User: A site on a bacterial cupin domain-containing protein mixes arginines and glutamates with aromatic rings and polar loops. How does a helical minibinder satisfy both kinds of charge while covering the nonpolar surface?

The target sequence is: MNIFRLQQLTAEQAAGGRRYLEFLRASSLSAGLYVLPVSAIDTQQPHTEDEVYYVVQGRGMVQVASENRAIEPGTTIFVPARVAHRFHTITEELVLLVFFAPAEGSRAAS

The starting binder is: SRFRRLSRRMLREIRRLRRRARQAYVRKQLEVLARDLRAVAGGSADAQEKRDLLWDLGFVQGIMQQSGDPLAQALARRIVEARREVRRLLQ

In silico complex, binder last:
């Protein structure tokens, strides 16, 4: 049984120093923790898979294609494959769960 | 190897850009990229380490593309090549 606790994930993310910590990978999906401090510049590239973000903590804006929306804890965001998106105007550090279907990067051109 | 040569060139560019970057956040992202480049260029990186590098490459590419610094633009172009090479290693 794979159980992942947010407190442990955030500690591991901080220790590794990466913005994105993948903590689960199967062929049909992957999941990670994405952390953006107030000073962050989110310049992630569009992903080849569909993705869902869940805002655990923090406040800011998300842009998906040409649409901008404010986000807060409890917000769920669907981003279709290959659609550009970025978090911005971060007023409180964002802690996001991210789920990809299928696993992140698995649909990238071979 | 081609990836090792590419990585050495990128590490030199990263070092110069880190010294010039005014924002601490940008310096940190360049540091993380350099760390992960060395790990993969060493030749024994696992799949997770290669995926971590792909994330770093994509993220830094976006930062560099927004810069007016010619060295940043050069690094961004090398990152395009580096991402292709790492994806090839994952296959």
């Amino acid at each position: 049984m794979n159980i992942f606790r947010l407190q442990q994930l955030t500690a591991e993310q901080a220790a590794g120093g990466r913005r994105y910590l993948e903590f689960l990978r199967a062929s049909s999906l992957s999941a990670g923790l994405y952390v953006l401090p107030v000073s962050a510049i989110d310049t992630q590239q569009p992903h080849t898979e569909d993705e869902v973000y869940y805002v655990v903590q923090g406040r800011g804006m998300v842009q998906v294609a040409s649409e901008n929306r404010a986000i807060e804890p409890g917000t769920t965001i669907f981003v279709p494959a290959r659609v550009a998106h970025r978090f911005h105007t971060i007023t409180e550090e964002l802690v996001l769960l991210v789920f990809f279907a299928p696993a992140e990067g698995s649909r990238a051109a071979s | 190897s081609r990836f090792r040569r590419l990585s050495r060139r990128m590490l030199r560019e990263i070092r110069r850009l880190r010294r010039r970057a005014r924002q601490a956040y940008v310096r940190k992202q360049l540091e993380v990229l350099a760390r992960d480049l060395r790990a993969v260029a060493g030749g024994s990186a696992d799949a997770q380490e290669k995926r971590d590098l792909l994330w770093d490459l994509g993220f830094v590419q976006g930062i560099m593309q927004q810069s007016g610094d010619p060295l940043a633009q050069a690094l961004a172009r090398r990152i395009v090549e580096a991402r292709r090479e790492v994806r090839r290693l994952l296959q």

Model: Burying a charge costs hydration, so each swap must be weighed for both pairing and fit. The structures and outcomes here are all a model's predictions, plausible but never measured. Each variant is compared with the parent sequence, the best design so far.

User: What do Val32Gln in helix 2 and Gly62Tyr and Ile63Thr in helix 3 do to the binder?

Model: Predicted affinity falls. Gln32 only grazes target Arg18. Tyr62 settles against target Thr43, but the smaller, polar Thr63 nearly loses that residue, and binder Tyr25 leaves target Pro37 and Ala40. The new packing apparently fails to repay these losses.

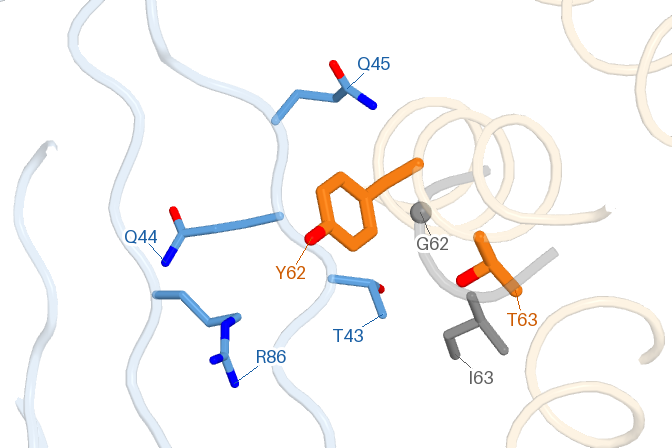
Gly62Tyr and Ile63Thr, with old side chains gray, new ones orange, and target Thr43, Gln44 and Gln45 blue. Each close-up shows one of several predicted models, with close polar atoms joined by dashes; the text goes by what most predictions agree on, which may be fewer bonds.

User: What about Gln23Arg, Arg51Glu and Ile63Met?

Model: Predicted binding is far weaker, with no reliable bound arrangement. In the parent sequence, Arg51 on helix 3 forms a salt bridge with target Glu22. Glutamate would turn attraction into repulsion, a plausible cause, though the other swaps may contribute.

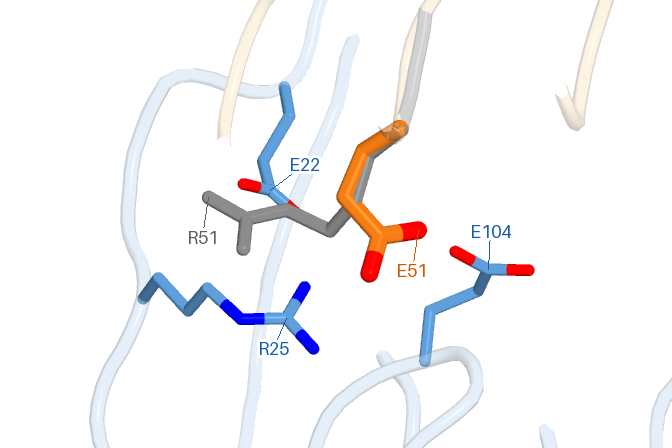
Arg51Glu overlaid on the parent's pose, near target Glu22, Arg25 and Glu104.

User: And Val26Asp with Gln91Tyr?

Model: This is a poorer predicted binder. Terminal Tyr91 gains packing against target Ala109, but Asp26 loses valine's light touch on target Ile41. Binder Tyr25 also leaves Ile41, suggesting that a carboxylate suits this nonpolar patch poorly.

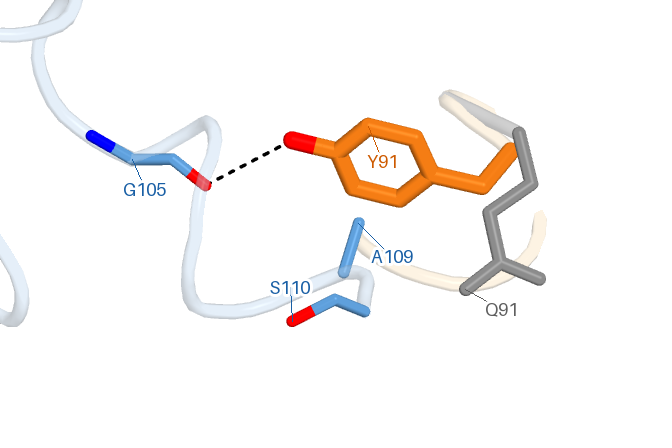
Gln91Tyr beside target Gly105, Ala109 and Ser110.

User: How do Ser7Val, Tyr25Glu and Gln48Asp fare?

Model: Predicted affinity falls sharply. On helix 2, Glu25 trades the ring's packing against target Pro37, Ala40 and Ile41 for a salt bridge to target Arg19. Asp48 puts negative charge beside target Glu22, which loses its bridge to binder Arg51. Either disruption could matter, while Val7 stays off the interface.

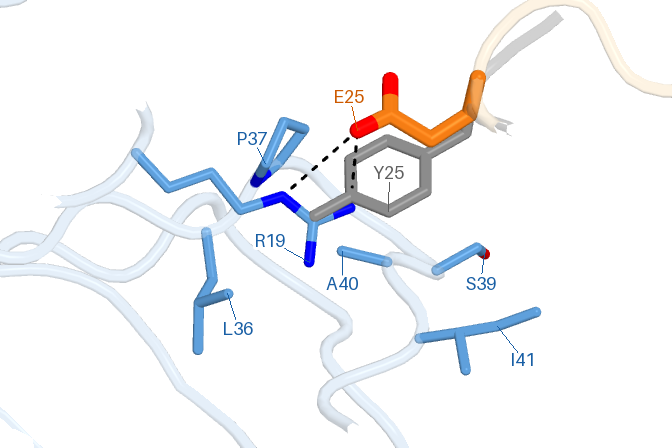
Tyr25Glu among target Arg19, Pro37, Ala40 and Ile41.

User: What happens with Tyr25Arg and Trp55His?

Model: The pair is predicted to be strongly deleterious. Trp55 on helix 3 lies against target Tyr20, Tyr34, His47 and Glu104. The smaller histidine hydrogen-bonds to Glu104 but gives up Tyr34 and His47, while binder Arg25 retains only target Ile41. Lost aromatic surface is a likely cost.

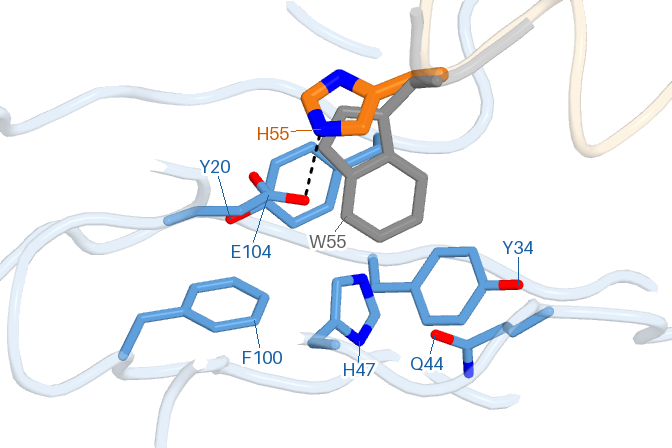
Trp55His with target Tyr20, Tyr34, His47, Phe100 and Glu104.

User: How about Lys28Arg, Ala39Glu and Arg78Glu?

Model: By the model, this variant is less likely to bind. Arg28 brushes target Gly17 as lysine does, Glu78 makes no lasting contact, and Glu39 gains a salt bridge to target Arg18. Binder Tyr25 loses target Pro37, but the contacts do not clearly explain the decline.

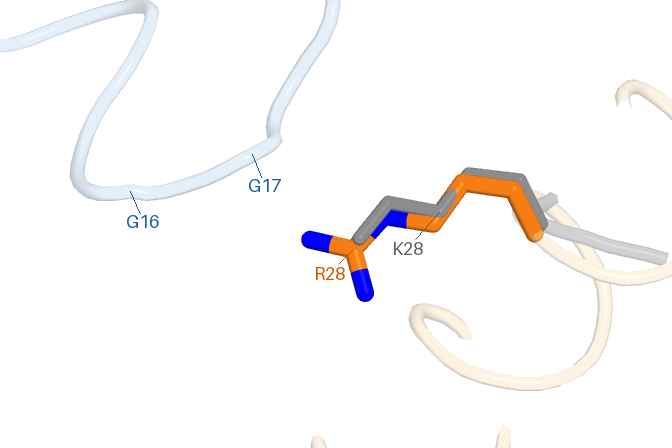
Lys28Arg beside target Gly16 and Gly17.

User: What follows from Arg51Trp, Ile63Tyr and Arg83Asn?

Model: The result is a much poorer predicted binder, which the model cannot place with confidence. Tryptophan cannot replace the ion pair with target Glu22. The other swaps alter side chains that rest against target Thr43 and Gln45, so the blame may be shared.

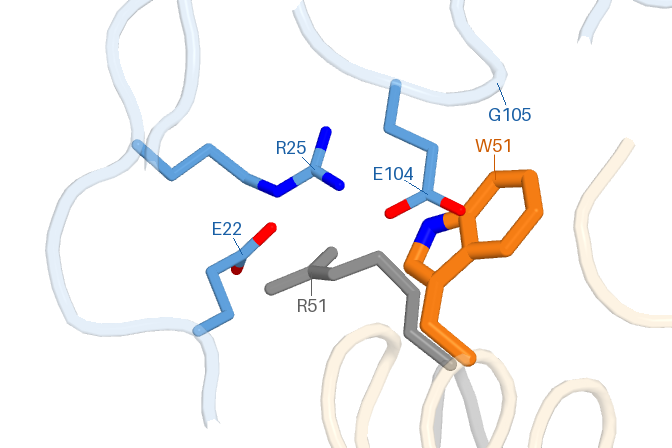
Arg51Trp near target Glu22, Arg25 and Glu104.

User: And Gln29Tyr, Phe59Gly and Gln91Phe?

Model: Predicted binding weakens greatly, and no dependable complex emerges. In the parent sequence, Gln29 on helix 2 hydrogen-bonds to target Arg19, while Phe59 on helix 3 covers that arginine and target Asp42 through Gln44. Changing both may leave Arg19 poorly supported.

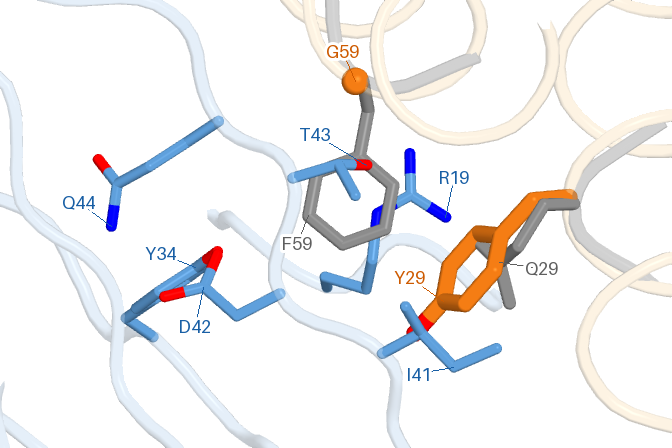
Phe59Gly and Gln29Tyr superimposed on the parent's pose, with target Arg19, Asp42, Thr43 and Gln44.

User: What do Gln29Ser, Asp36Glu and Phe59Val give?

Model: Predicted affinity falls steeply, leaving the binder's placement uncertain. Serine may be too short to reach target Arg19, and valine offers less surface than phenylalanine. Glu36 keeps the charge that pairs with target Arg18 but changes its reach. These effects cannot be separated here.

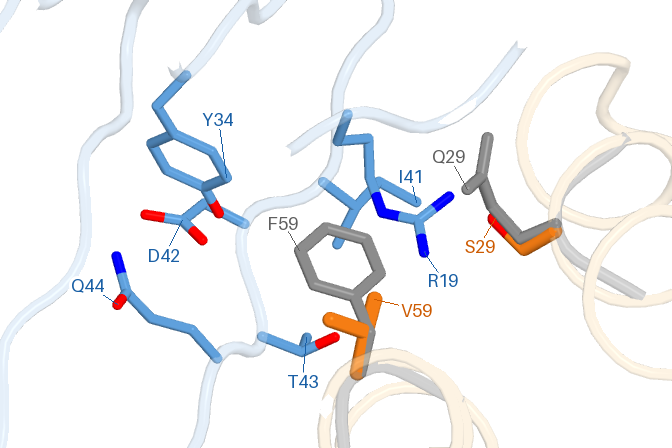
Phe59Val and Gln29Ser laid onto the parent's pose, near target Arg19, Tyr34 and Thr43.

User: How does the binder take Gln48Glu, Arg51Lys and Ile63Val?

Model: It is far less likely to bind, by the model, and finds no convincing position. Lysine keeps the positive charge but lacks arginine's forked hydrogen-bonding group, which may matter for holding target Glu22. Binder Glu48 could also repel that carboxylate.

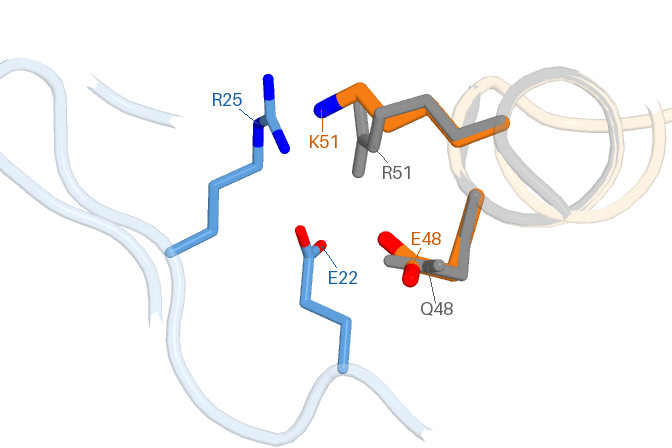
Arg51Lys and Gln48Glu overlaid on the parent's pose, beside target Glu22 and Arg25.

User: What about Tyr25Glu, Gln48Met and Arg51Asp?

Model: Together they are predicted to be highly deleterious, with no trustworthy interface to inspect. Judging from the parent sequence, they remove the ring covering target Pro37 and point an acid toward target Glu22.

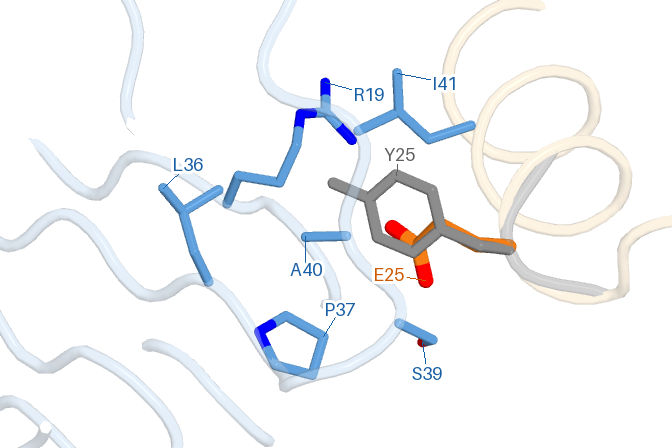
Tyr25Glu superimposed on the parent's pose, with target Arg19, Pro37 and Ile41.

User: And Gly58Asn with Arg87Asp?

Model: Predicted binding is much weaker. Asn58 rests against target Gln45 in place of glycine's backbone hydrogen bond, and binder Phe59 loses target Gln44. A side chain here may hinder the close approach of helix 3. Asp87 on helix 4 also loses a faint contact with target Ala108.

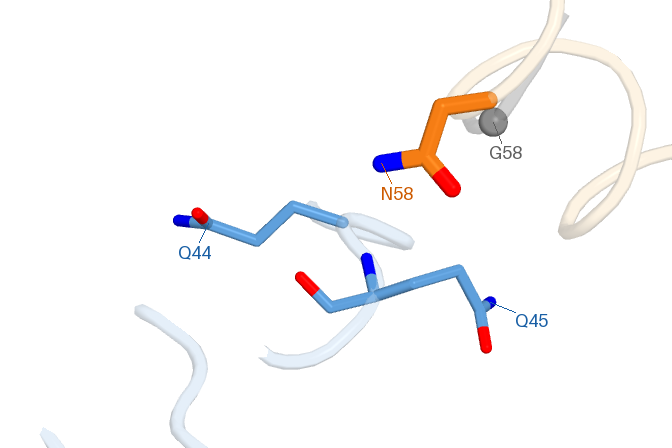
Gly58Asn beside target Gln44 and Gln45.

User: What happens with Tyr25His, Asp56Glu and Ile63Val?

Model: Predicted affinity rises, and all three swaps enter the parent sequence. His25 keeps a ring against target Ile41, Val63 still meets target Thr43, and Glu56 loses aspartate's salt bridge to target Arg19. Binder Trp55 gains target Phe100, but it does so in poorer variants too, so the contacts leave the improvement largely unexplained.

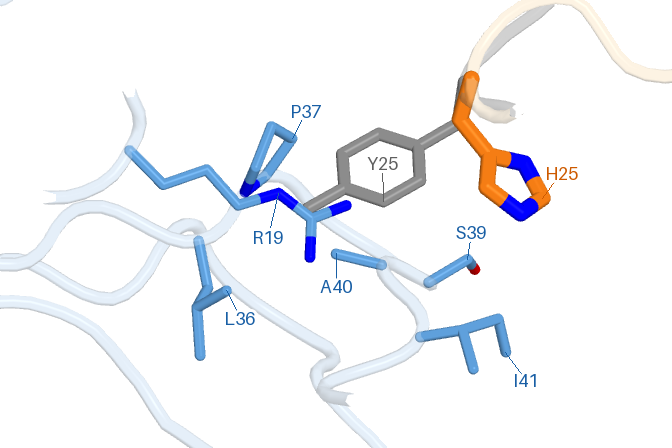
Tyr25His among target Arg19, Pro37, Ala40 and Ile41.

User: How do Arg35Met, Val63Leu and Gln91Asn fare on this parent sequence?

Model: They make a far poorer predicted binder, without a well-defined complex. Methionine cannot reproduce the hydrogen bond from Arg35 on helix 2 to the backbone of target Gly16. Leucine's different branching may also fit poorly against target Thr43.

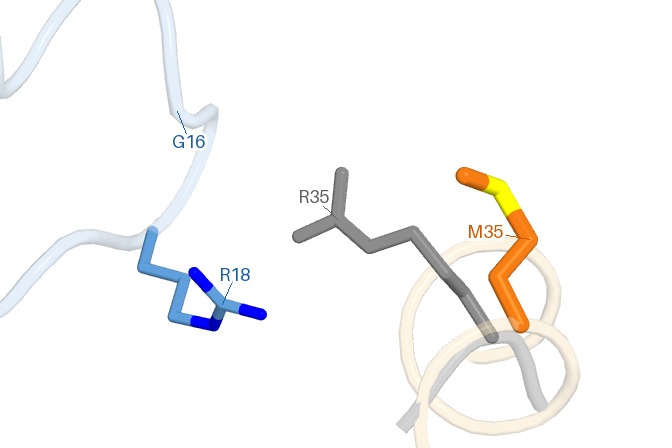
Arg35Met laid onto the parent's pose, near target Gly16 and Arg18.

User: What about Arg51Lys with Gln61Lys?

Model: Predicted affinity falls heavily, and the docking is unresolved. Binder Gln61 only skims target Gln45 in the parent sequence, whereas Arg51 pairs with target Glu22. This again suggests that positive charge alone cannot replace arginine's geometry, though Arg51Lys is not isolated.

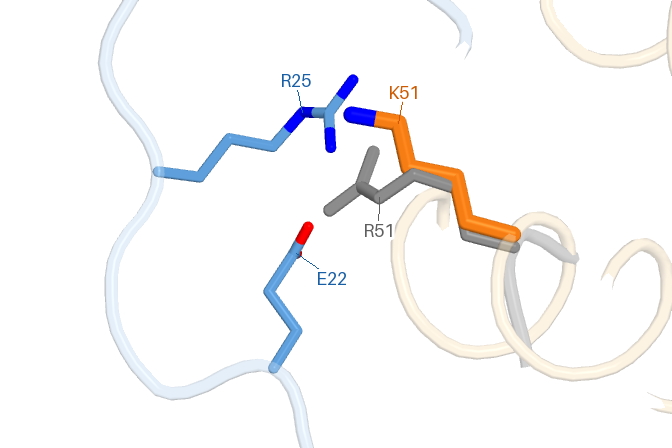
Arg51Lys overlaid on the parent's pose, beside target Glu22 and Arg25.

User: And Asp52Ser with Leu89Met?

Model: The pair is predicted to be beneficial and is carried forward. Ser52 on helix 3 stays against target Arg18 without aspartate's salt bridge, and binder Gln48 gains a hydrogen bond to the backbone of target Glu22. The bridge may be dispensable because binder Asp36 already pairs with Arg18. Met89 lies off the interface but could act through the fold.

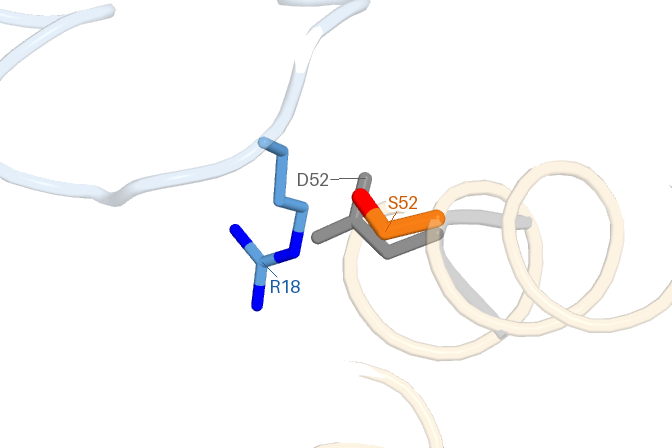
Asp52Ser beside target Arg18.

User: What do Glu13Met, Lys28Arg and Phe59Gly do?

Model: Predicted binding is stronger, and all three are kept. Gly59 gives up the ring's packing against target Arg19, Tyr34 and Gln44, while binder His25 gains hydrogen bonding to Arg19 and packing against target Pro37. Arg28 lightly skirts target Ala14 through Gly17, and Met13 makes no stable contact.

Removing the ring may let Arg19 settle against His25. Phe59Gly and Lys28Arg each appear earlier in poorer variants, so context seems to matter. Unlike the earlier variants lacking Phe59, this one has His25 and retains Gln29.

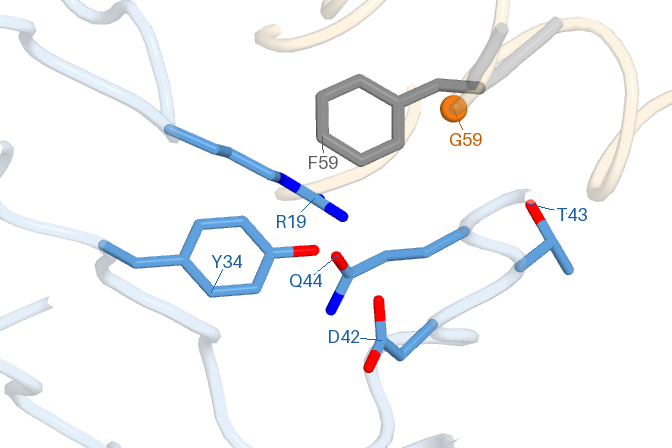
Phe59Gly with target Arg19, Tyr34, Asp42, Thr43 and Gln44.

User: Which design is best overall?

Model: That last variant, which is a far better predicted binder than the start and has a confidently modelled interface.

Its sequence is: SRFRRLSRRMLRMIRRLRRRARQAHVRRQLEVLARDLRAVAGGSADAQEKRSLLWELGGVQGVMQQSGDPLAQALARRIVEARREVRRMLQ

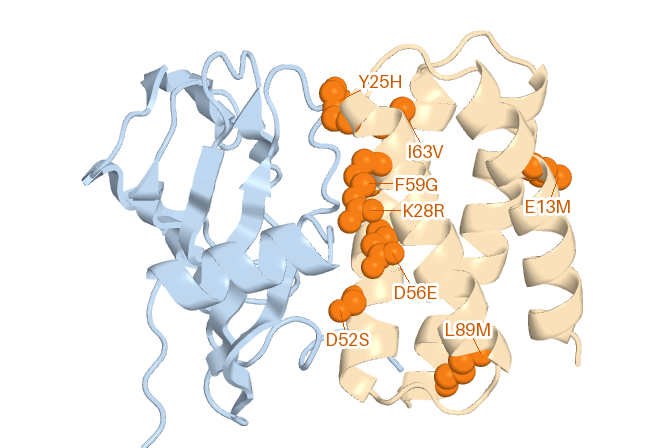
The final complex, with the target pale blue, the binder pale orange, and side chains that differ from the start as orange spheres.

User: What does this target want from a binder?

Model: The predictions favor an interface carried by helices 2 and 3, though each preference is inferred from combined swaps. On helix 3, they favor arginine at 51 for target Glu22, with neutral Gln48 bonding to that residue's backbone. The broad ring of Trp55 spans target Tyr20, Tyr34, Gln44, His47, Phe100 and Glu104. Small residues suit binder position 52, position 58 and, in the final context, 59. Compact Val63 ends up against target Ile41, alongside binder Gln66.

On helix 2, they favor a ring that can hydrogen-bond at 25, where histidine engages target Arg19, Pro37 and Ala40, with binder Gln29 also supporting Arg19. Binder Arg35 bonds to the backbone of target Gly16. Target Arg18 receives nonpolar packing from binder Val32 and salt bridges from Asp36 and, on helix 3, Glu56.

The predictions disfavor variants with acids at binder positions 25, 26, 48 or 51, a smaller ring at 55, asparagine at 58, or replacements for Gln29, Arg35 or Arg51, even lysine for the last. An added salt bridge does not guarantee stronger predicted binding, and where a charge sits appears to matter as much as its sign.